A protein surface that mixes charged side chains, exposed backbone and scattered hydrophobic groups sets a binder two tasks at once: covering the nonpolar patches and supplying partners for the polar groups it shields from water. This site on a bacterial Tse2 ADP-ribosyltransferase toxin domain-containing protein was such a surface, built from strands and loops.

Target sequence: MPKTTSELFRRGNASGPRMDQVRIGKDIDVYRINGIEWVAARSGGVSTFSVQGPGRNWWSLPAGSDYPDDLAILNDHGNHFNWEPNVDMTLADFLFLLANIEKDFRKVS

The starting design was a 65-residue minibinder that met the site with two helices and a trailing loop: QEPDYTPEQEEELERLKRRLEQMRAHSDPVPPEDAAQFARVLRKVFRAYRRLMYEMGLDDDPDAQ

Predicted structure:
Amino acid sequence: MPKTTSELFRRGNASGPRMDQVRIGKDIDVYRINGIEWVAARSGGVSTFSVQGPGRNWWSLPAGSDYPDDLAILNDHGNHFNWEPNVDMTLADFLFLLANIEKDFRKVS
Amino acid sequence: QEPDYTPEQEEELERLKRRLEQMRAHSDPVPPEDAAQFARVLRKVFRAYRRLMYEMGLDDDPDAQ
Repeated sequence: MPKTTSELFRRGNASGPRMDQVRIGKDIDVYRINGIEWVAARSGGVSTFSVQGPGRNWWSLPAGSDYPDDLAILNDHGNHFNWEPNVDMTLADFLFLLANIEKDFRKVS
Repeated sequence: QEPDYTPEQEEELERLKRRLEQMRAHSDPVPPEDAAQFARVLRKVFRAYRRLMYEMGLDDDPDAQ
């Protein structure tokens, strides 16, 4: 089970870090096989940051948190750490994996 | 206020957008035997698009504030 190497932050709302808020064409792109949407591995994903930003509703995932190896965390620029599919998968499977990770975030502002 | 990017970057961004649009139009349906190759190309193009958006200061990530 891979583990996060640093604390990661994401701004959400009062209820969670909104990892289900994935914008097609901006955060990820999809392709279709037999009417089913798929996401290409390592092409895009959901933003987290190694630093907390200003304002309210920031959520934190502790360093050393477990995550499934079906997900990858890529430091693609600066303090930005993107949560992406590590293998090609359906959009539904990707969102399900993110929903499980979302449960481990704690509100910090 | 002057844009923080060049006309050459704008042209490349539009090229990548058009290519992504064309790939989406040809992906419905993608034959299963072609899926791996299609995914590899889409990954490369979409990563280049996201990187260029970031370099141009056009990355509109509402959670980056």

All structures, and whether each change helped or harmed binding, were computed predictions that no measurement confirmed. Each trial mutated the incumbent, meaning the best binder so far, and mutations were carried forward only when the variant replaced it.

Trial 1 made R50L/D61H/D63E. Binder Arg50 had formed salt bridges with target Asp76 and Glu84, Asp61 had hydrogen-bonded to target Ser47, and Asp63 had paired with target Arg10. The combination was predicted to be deleterious. No reliable complex emerged, but leucine cannot offset two acidic groups, which made it a plausible culprit.

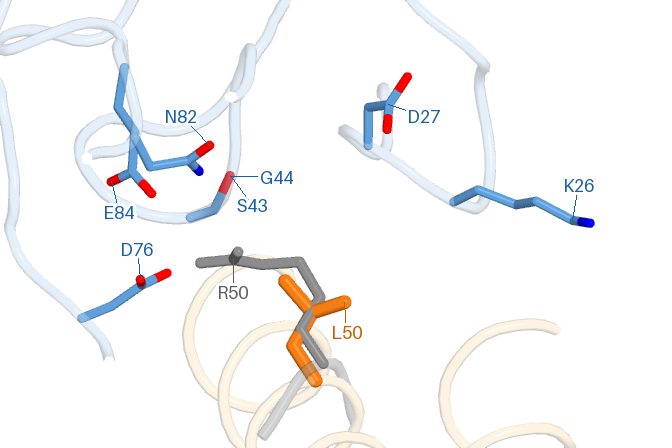
R50L superimposed on the incumbent near target Ser43, Asp76 and Glu84, with the old side chain gray, the new one orange and target residues blue. Each close-up shows one of several predicted models, with close polar atoms joined by dashes; a bond that most other predictions lack is treated as absent in the text.

Trial 2 introduced F46W/Y54F/P62Q. Binder Phe46 had lain along the target loop from Gly25 to Asp29, while Tyr54 and Pro62 had touched target His77 and Arg23, respectively. These mutations were expected to reduce affinity. The binder's placement became uncertain; tryptophan may have been too bulky for the loop, though its effect was not isolated.

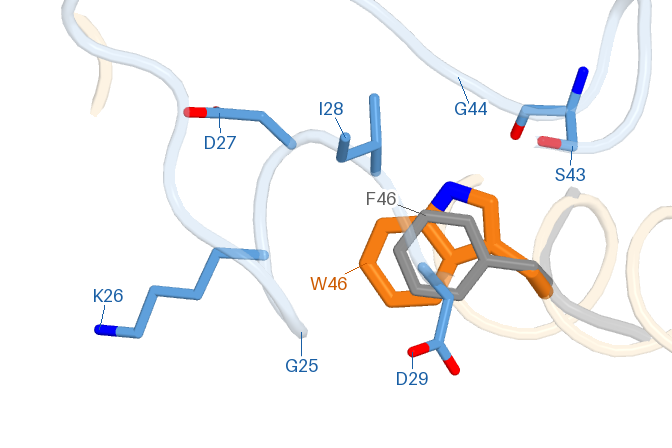
F46W superimposed on the incumbent beside target Gly25 through Asp29.

Trial 3 tested L42F, at a second-helix leucine that had rested against target Asp29 and Tyr31. It was predicted to be beneficial, and the variant became the incumbent. Phe42 kept both neighbours and added target Val30, suggesting that a broad ring covered this stretch better. Nearby, binder Ser27 and Asp28 took over from binder Val30 in hydrogen-bonding to the backbone of target Arg32, although Asp28 lost its salt bridge there.

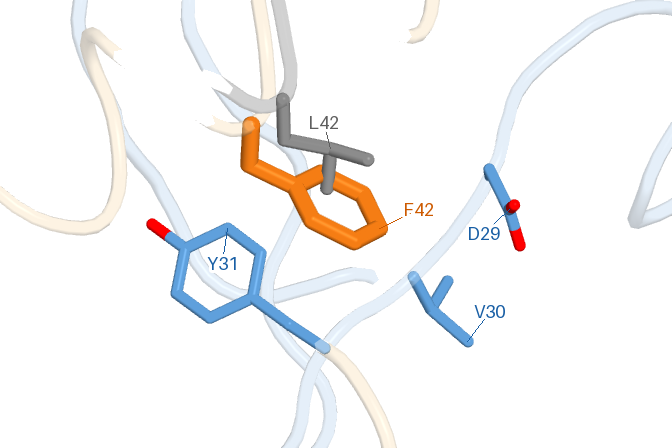
L42F with target Asp29, Val30 and Tyr31.

Trial 4 combined F42Y/R47Q/Y54S. Binder Phe42 had covered target Asp29 through Tyr31, Arg47 had hydrogen-bonded to the backbone of target Arg42, and Tyr54 had leaned on target His77. The set was predicted to be strongly deleterious and gave no dependable structure. Disturbing three points along one helix probably cost too much support.

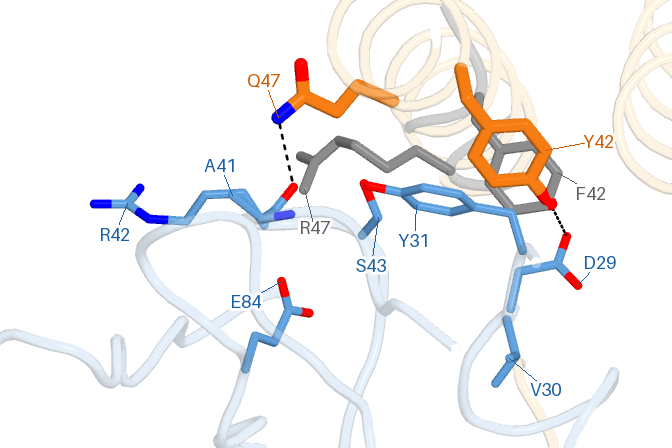
F42Y/R47Q with target Asp29, Tyr31, Arg42 and Ser43.

Trial 5 made S27A, at a first-helix serine that had hydrogen-bonded to the backbone of target Arg32. This was expected to reduce affinity sharply. The complex could not be modelled with confidence, but alanine differs from serine only in lacking the hydroxyl, so the lost hydrogen bond was the likeliest explanation.

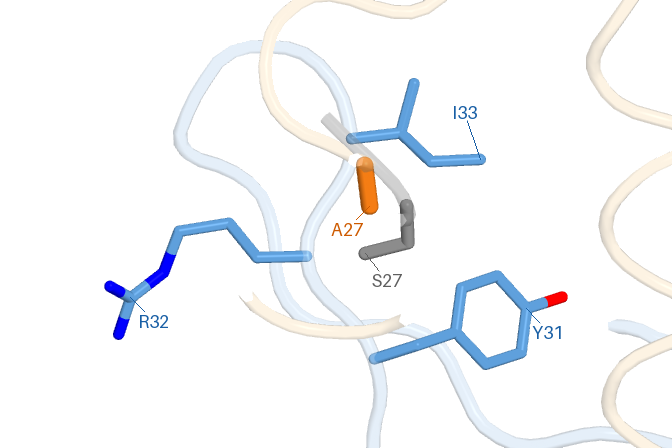
S27A with target Tyr31, Arg32 and Ile33.

Trial 6 introduced A35H/M53R/A64P. Binder Ala35 had grazed target Ile33, Met53 had lacked a consistent partner, and Ala64 had touched target Phe49. The trio was expected to enhance affinity and was retained. His35 packed against target Tyr31, Ile33 and Trp38 and hydrogen-bonded to that tyrosine, while Pro64 spanned target Phe49 and Trp58. Wider coverage of these hydrophobic groups may have outweighed placing Arg53 near the like charge of target Lys26.

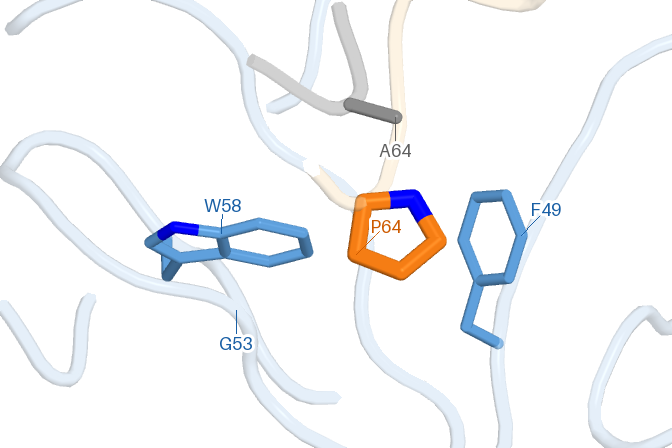
A64P with target Phe49, Gly53 and Trp58.

Trial 7 tested R24A. Binder Arg24 had formed a salt bridge with target Asp29 and lain against both it and target Val30. The mutation was predicted to be highly deleterious, leaving no trustworthy binding geometry. Alanine offers neither charge nor reach, and either could have helped anchor the first helix.

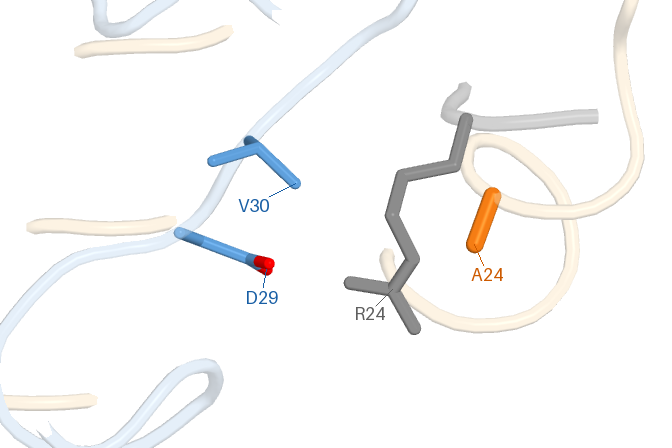
R24A superimposed on the incumbent near target Asp29 and Val30.

Trial 8 made Y54F/D59L/P64V. Binder Tyr54 and, marginally, Asp59 had contacted target His77, while Pro64 had sat against target Phe49 and Trp58. Together the mutations were expected to reduce affinity greatly. Without a credible model, the loss of a hydroxyl, a charge and proline's rigidity could not be told apart as causes.

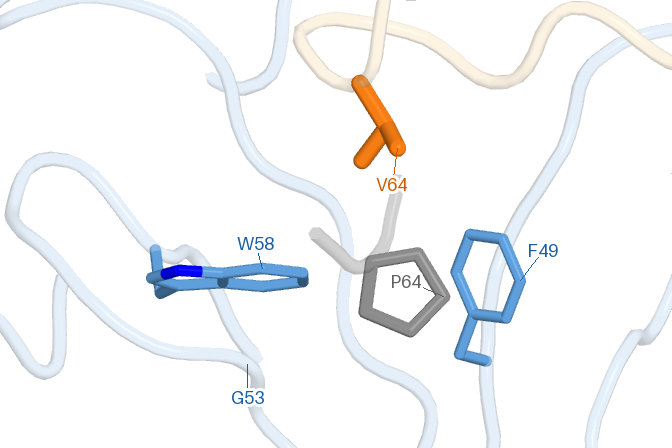
P64V superimposed on the incumbent near target Phe49 and Trp58.

Trial 9 combined L20F/R24N/P64A. Binder Leu20 had brushed target Asp29, Arg24 had paired with that same acid, and Pro64 had covered target Phe49 and Trp58. The result was predicted to be strongly deleterious, and the interface was left unresolved. Asparagine is short and neutral, so the missing salt bridge was a reasonable suspect, as with R24A.

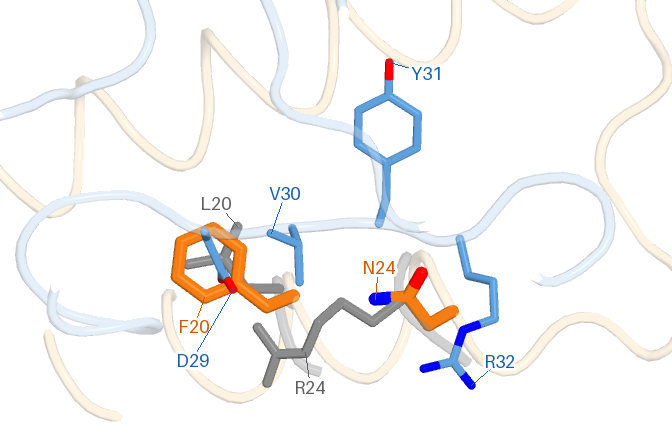
L20F/R24N superimposed on the incumbent beside target Asp29 through Arg32.

Trial 10 tested R50N alone. Binder Arg50 had bridged target Asp76 and Glu84, touched target Gly44 and hydrogen-bonded to the backbone of target Ser43. The substitution was expected to reduce affinity severely. Although no convincing complex was obtained, this isolated the position and suggested that it needed a long, positive side chain able to serve acids and backbone together.

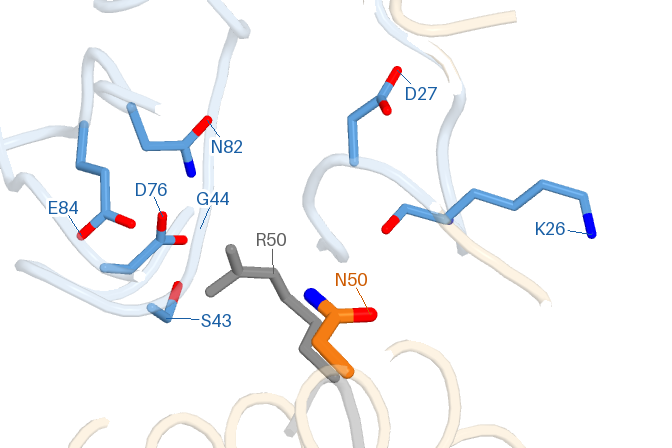
R50N with target Ser43, Gly44, Asp76 and Glu84.

Trial 11 introduced F38I/R53E/Y54T. The old residues had sat by target Tyr31, Lys26 and His77, respectively. The combination was predicted to be markedly deleterious. Glu53 gained a salt bridge with target Lys26 and Ile38 still reached target Tyr31, but Thr54 lost steady contact and binder Ser27 lost its hydrogen bond. Those losses apparently exceeded any benefit from matching the charges.

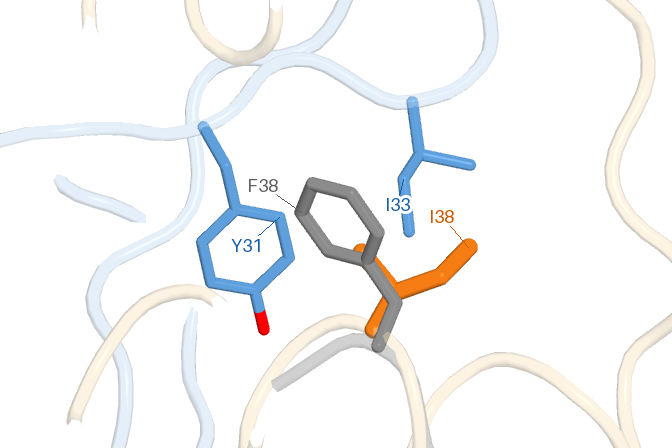
F38I with target Tyr31 and Ile33.

Trial 12 made H26Q/P62D/D63R. In the incumbent, His26 and Pro62 had no lasting contacts, and Asp63 had touched target Phe49. The set was predicted to be beneficial and was carried forward. Gln26 stayed free, Asp62 skimmed target Arg11, Phe49 and Trp58, and Arg63 remained on target Phe49. Binder Gln65 picked up target Pro54, while His35 let go of target Tyr31 and Trp38. These contacts did not clearly explain the gain.

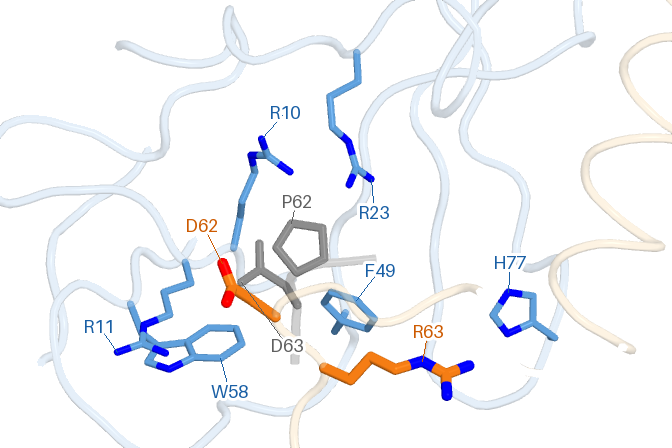
P62D/D63R with target Arg11, Arg23, Phe49 and Trp58.

Trial 13 combined R43I/F46L/R47M. Both binder arginines had engaged target Arg42 and Ser43, and Phe46 had covered target Gly25 through Asp29 as well as Ser43. The mutations were expected to reduce affinity substantially, and the binder could not be reliably positioned. Aliphatic side chains, lacking both hydrogen-bond donors and a flat ring, probably suited these polar loops poorly.

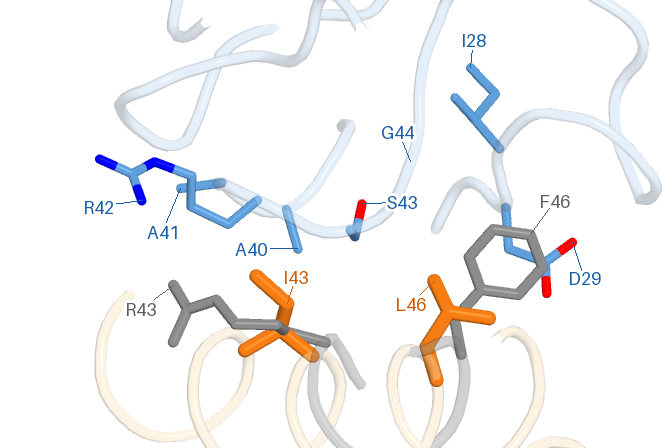
R43I/F46L with target Ile28, Asp29, Arg42 and Ser43.

Trial 14 introduced K17Y/P29H/Y49V. Binder Lys17 and Pro29 had made no persistent contact, and Tyr49 had only grazed target Gly25. Expected to enhance affinity, these mutations entered the incumbent. Tyr17 packed against target Gly25 and hydrogen-bonded to its backbone, whereas His29 stayed unengaged and Val49 remained peripheral. Glycine leaves its backbone accessible, so the tyrosine was a plausible contributor, though it was never tested alone.

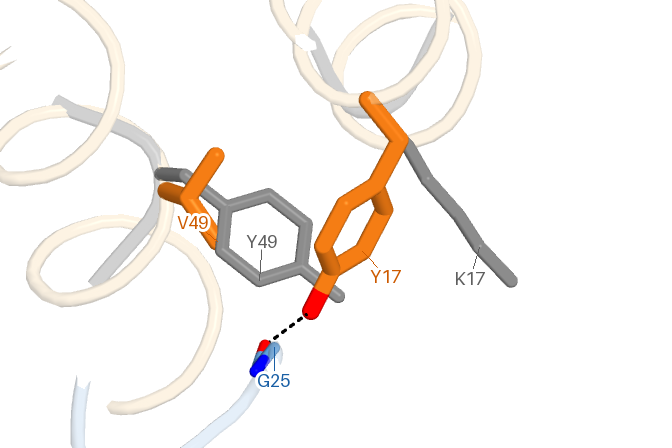
K17Y/Y49V with target Gly25.

Trial 15 made R24Q/D28A/F42Y. Binder Arg24 had paired with target Asp29, Asp28 had hydrogen-bonded to the backbone of target Asn34, and Phe42 had covered target Asp29 through Tyr31. The set was predicted to be strongly deleterious. Tyr42 kept that packing and added hydrogen bonds to target Asp29 and the Val30 backbone, but Gln24 touched only target Tyr31 and Ala28 disengaged. The new bonds seemingly could not repay the lost first-helix interactions.

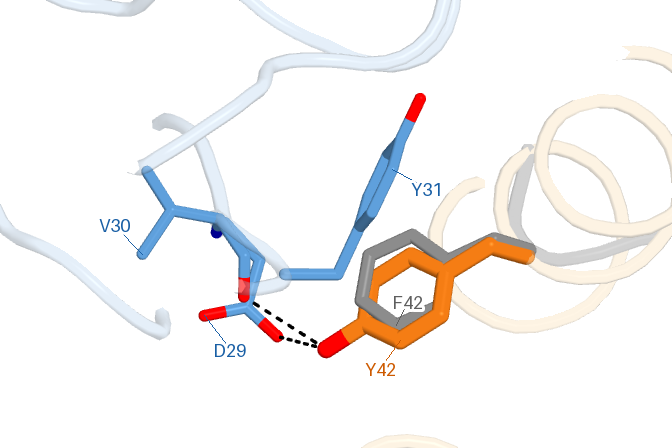
F42Y with target Asp29, Val30 and Tyr31.

Trial 16 tested F38Y/F42Q/Y54M. Both binder phenylalanines had pressed on target Tyr31, with Phe42 also covering target Asp29 and Val30, and Tyr54 had met target His77. The changes were expected to reduce affinity greatly. Tyr38 and Met54 kept their partners, while Gln42 hydrogen-bonded to target Asp29 but lost target Val30. Binder Arg24 and Ser27 also slipped off target Tyr31, so poorer packing around that residue may have been responsible.

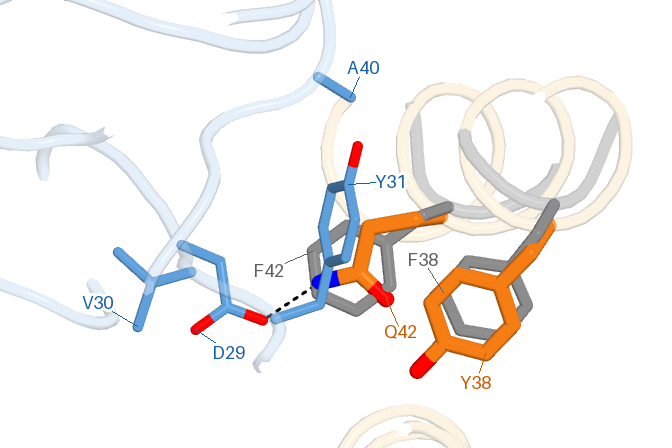
F38Y/F42Q with target Asp29, Val30, Tyr31 and Ala40.

Trial 17 combined Y17H/F38D/Y54W. Binder Tyr17 had hydrogen-bonded to target Gly25, while Phe38 and Tyr54 had rested on target Tyr31 and His77, respectively. The combination was predicted to be highly deleterious. Trp54 maintained its contact, but His17 and Asp38 scarcely reached their partners. Losing the backbone hydrogen bond and trading a ring for a short acid were both likely costs.

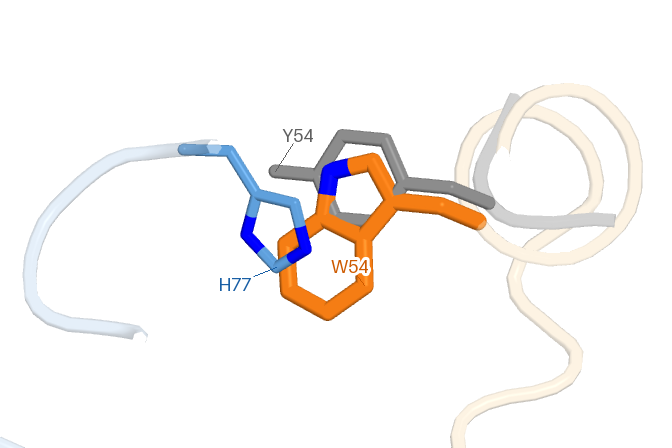
Y54W with target His77.

The best design overall came from trial 14 and carried K17Y/H26Q/P29H/A35H/L42F/Y49V/M53R/P62D/D63R/A64P. Together, these mutations were expected to enhance affinity greatly over the starting design.

Final sequence: QEPDYTPEQEEELERLYRRLEQMRAQSDHVPPEDHAQFARVFRKVFRAVRRLRYEMGLDDDDRPQ

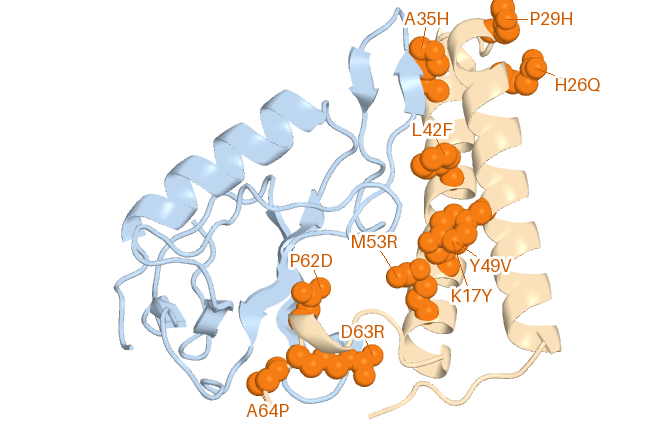
The final complex, with the target pale blue, the binder pale orange and side chains that differ from the start as orange spheres.

For this target, the predictions favored arginines at binder positions 24 and 50, the first facing target Asp29 and the second target Asp76 and Glu84. They also favored serine at binder position 27, against the backbone of target Arg32, and phenylalanine at position 42, across target Asp29 through Tyr31. Single mutations supported each of these choices.

Grouped mutations gave less direct support for aromatic rings at binder positions 17, 38 and 46, covering the target from Gly25 to Tyr31, and for binder Arg43 and Arg47 beside target Arg42 and Ser43. The same held for binder Tyr54 on target His77 and binder Pro64 on target Phe49 and Trp58. The predictions disfavored shortening or neutralizing the anchoring arginines, removing the serine hydroxyl, and replacing well-packed rings with smaller side chains. A new hydrogen bond or salt bridge did not rescue variants that gave up those features.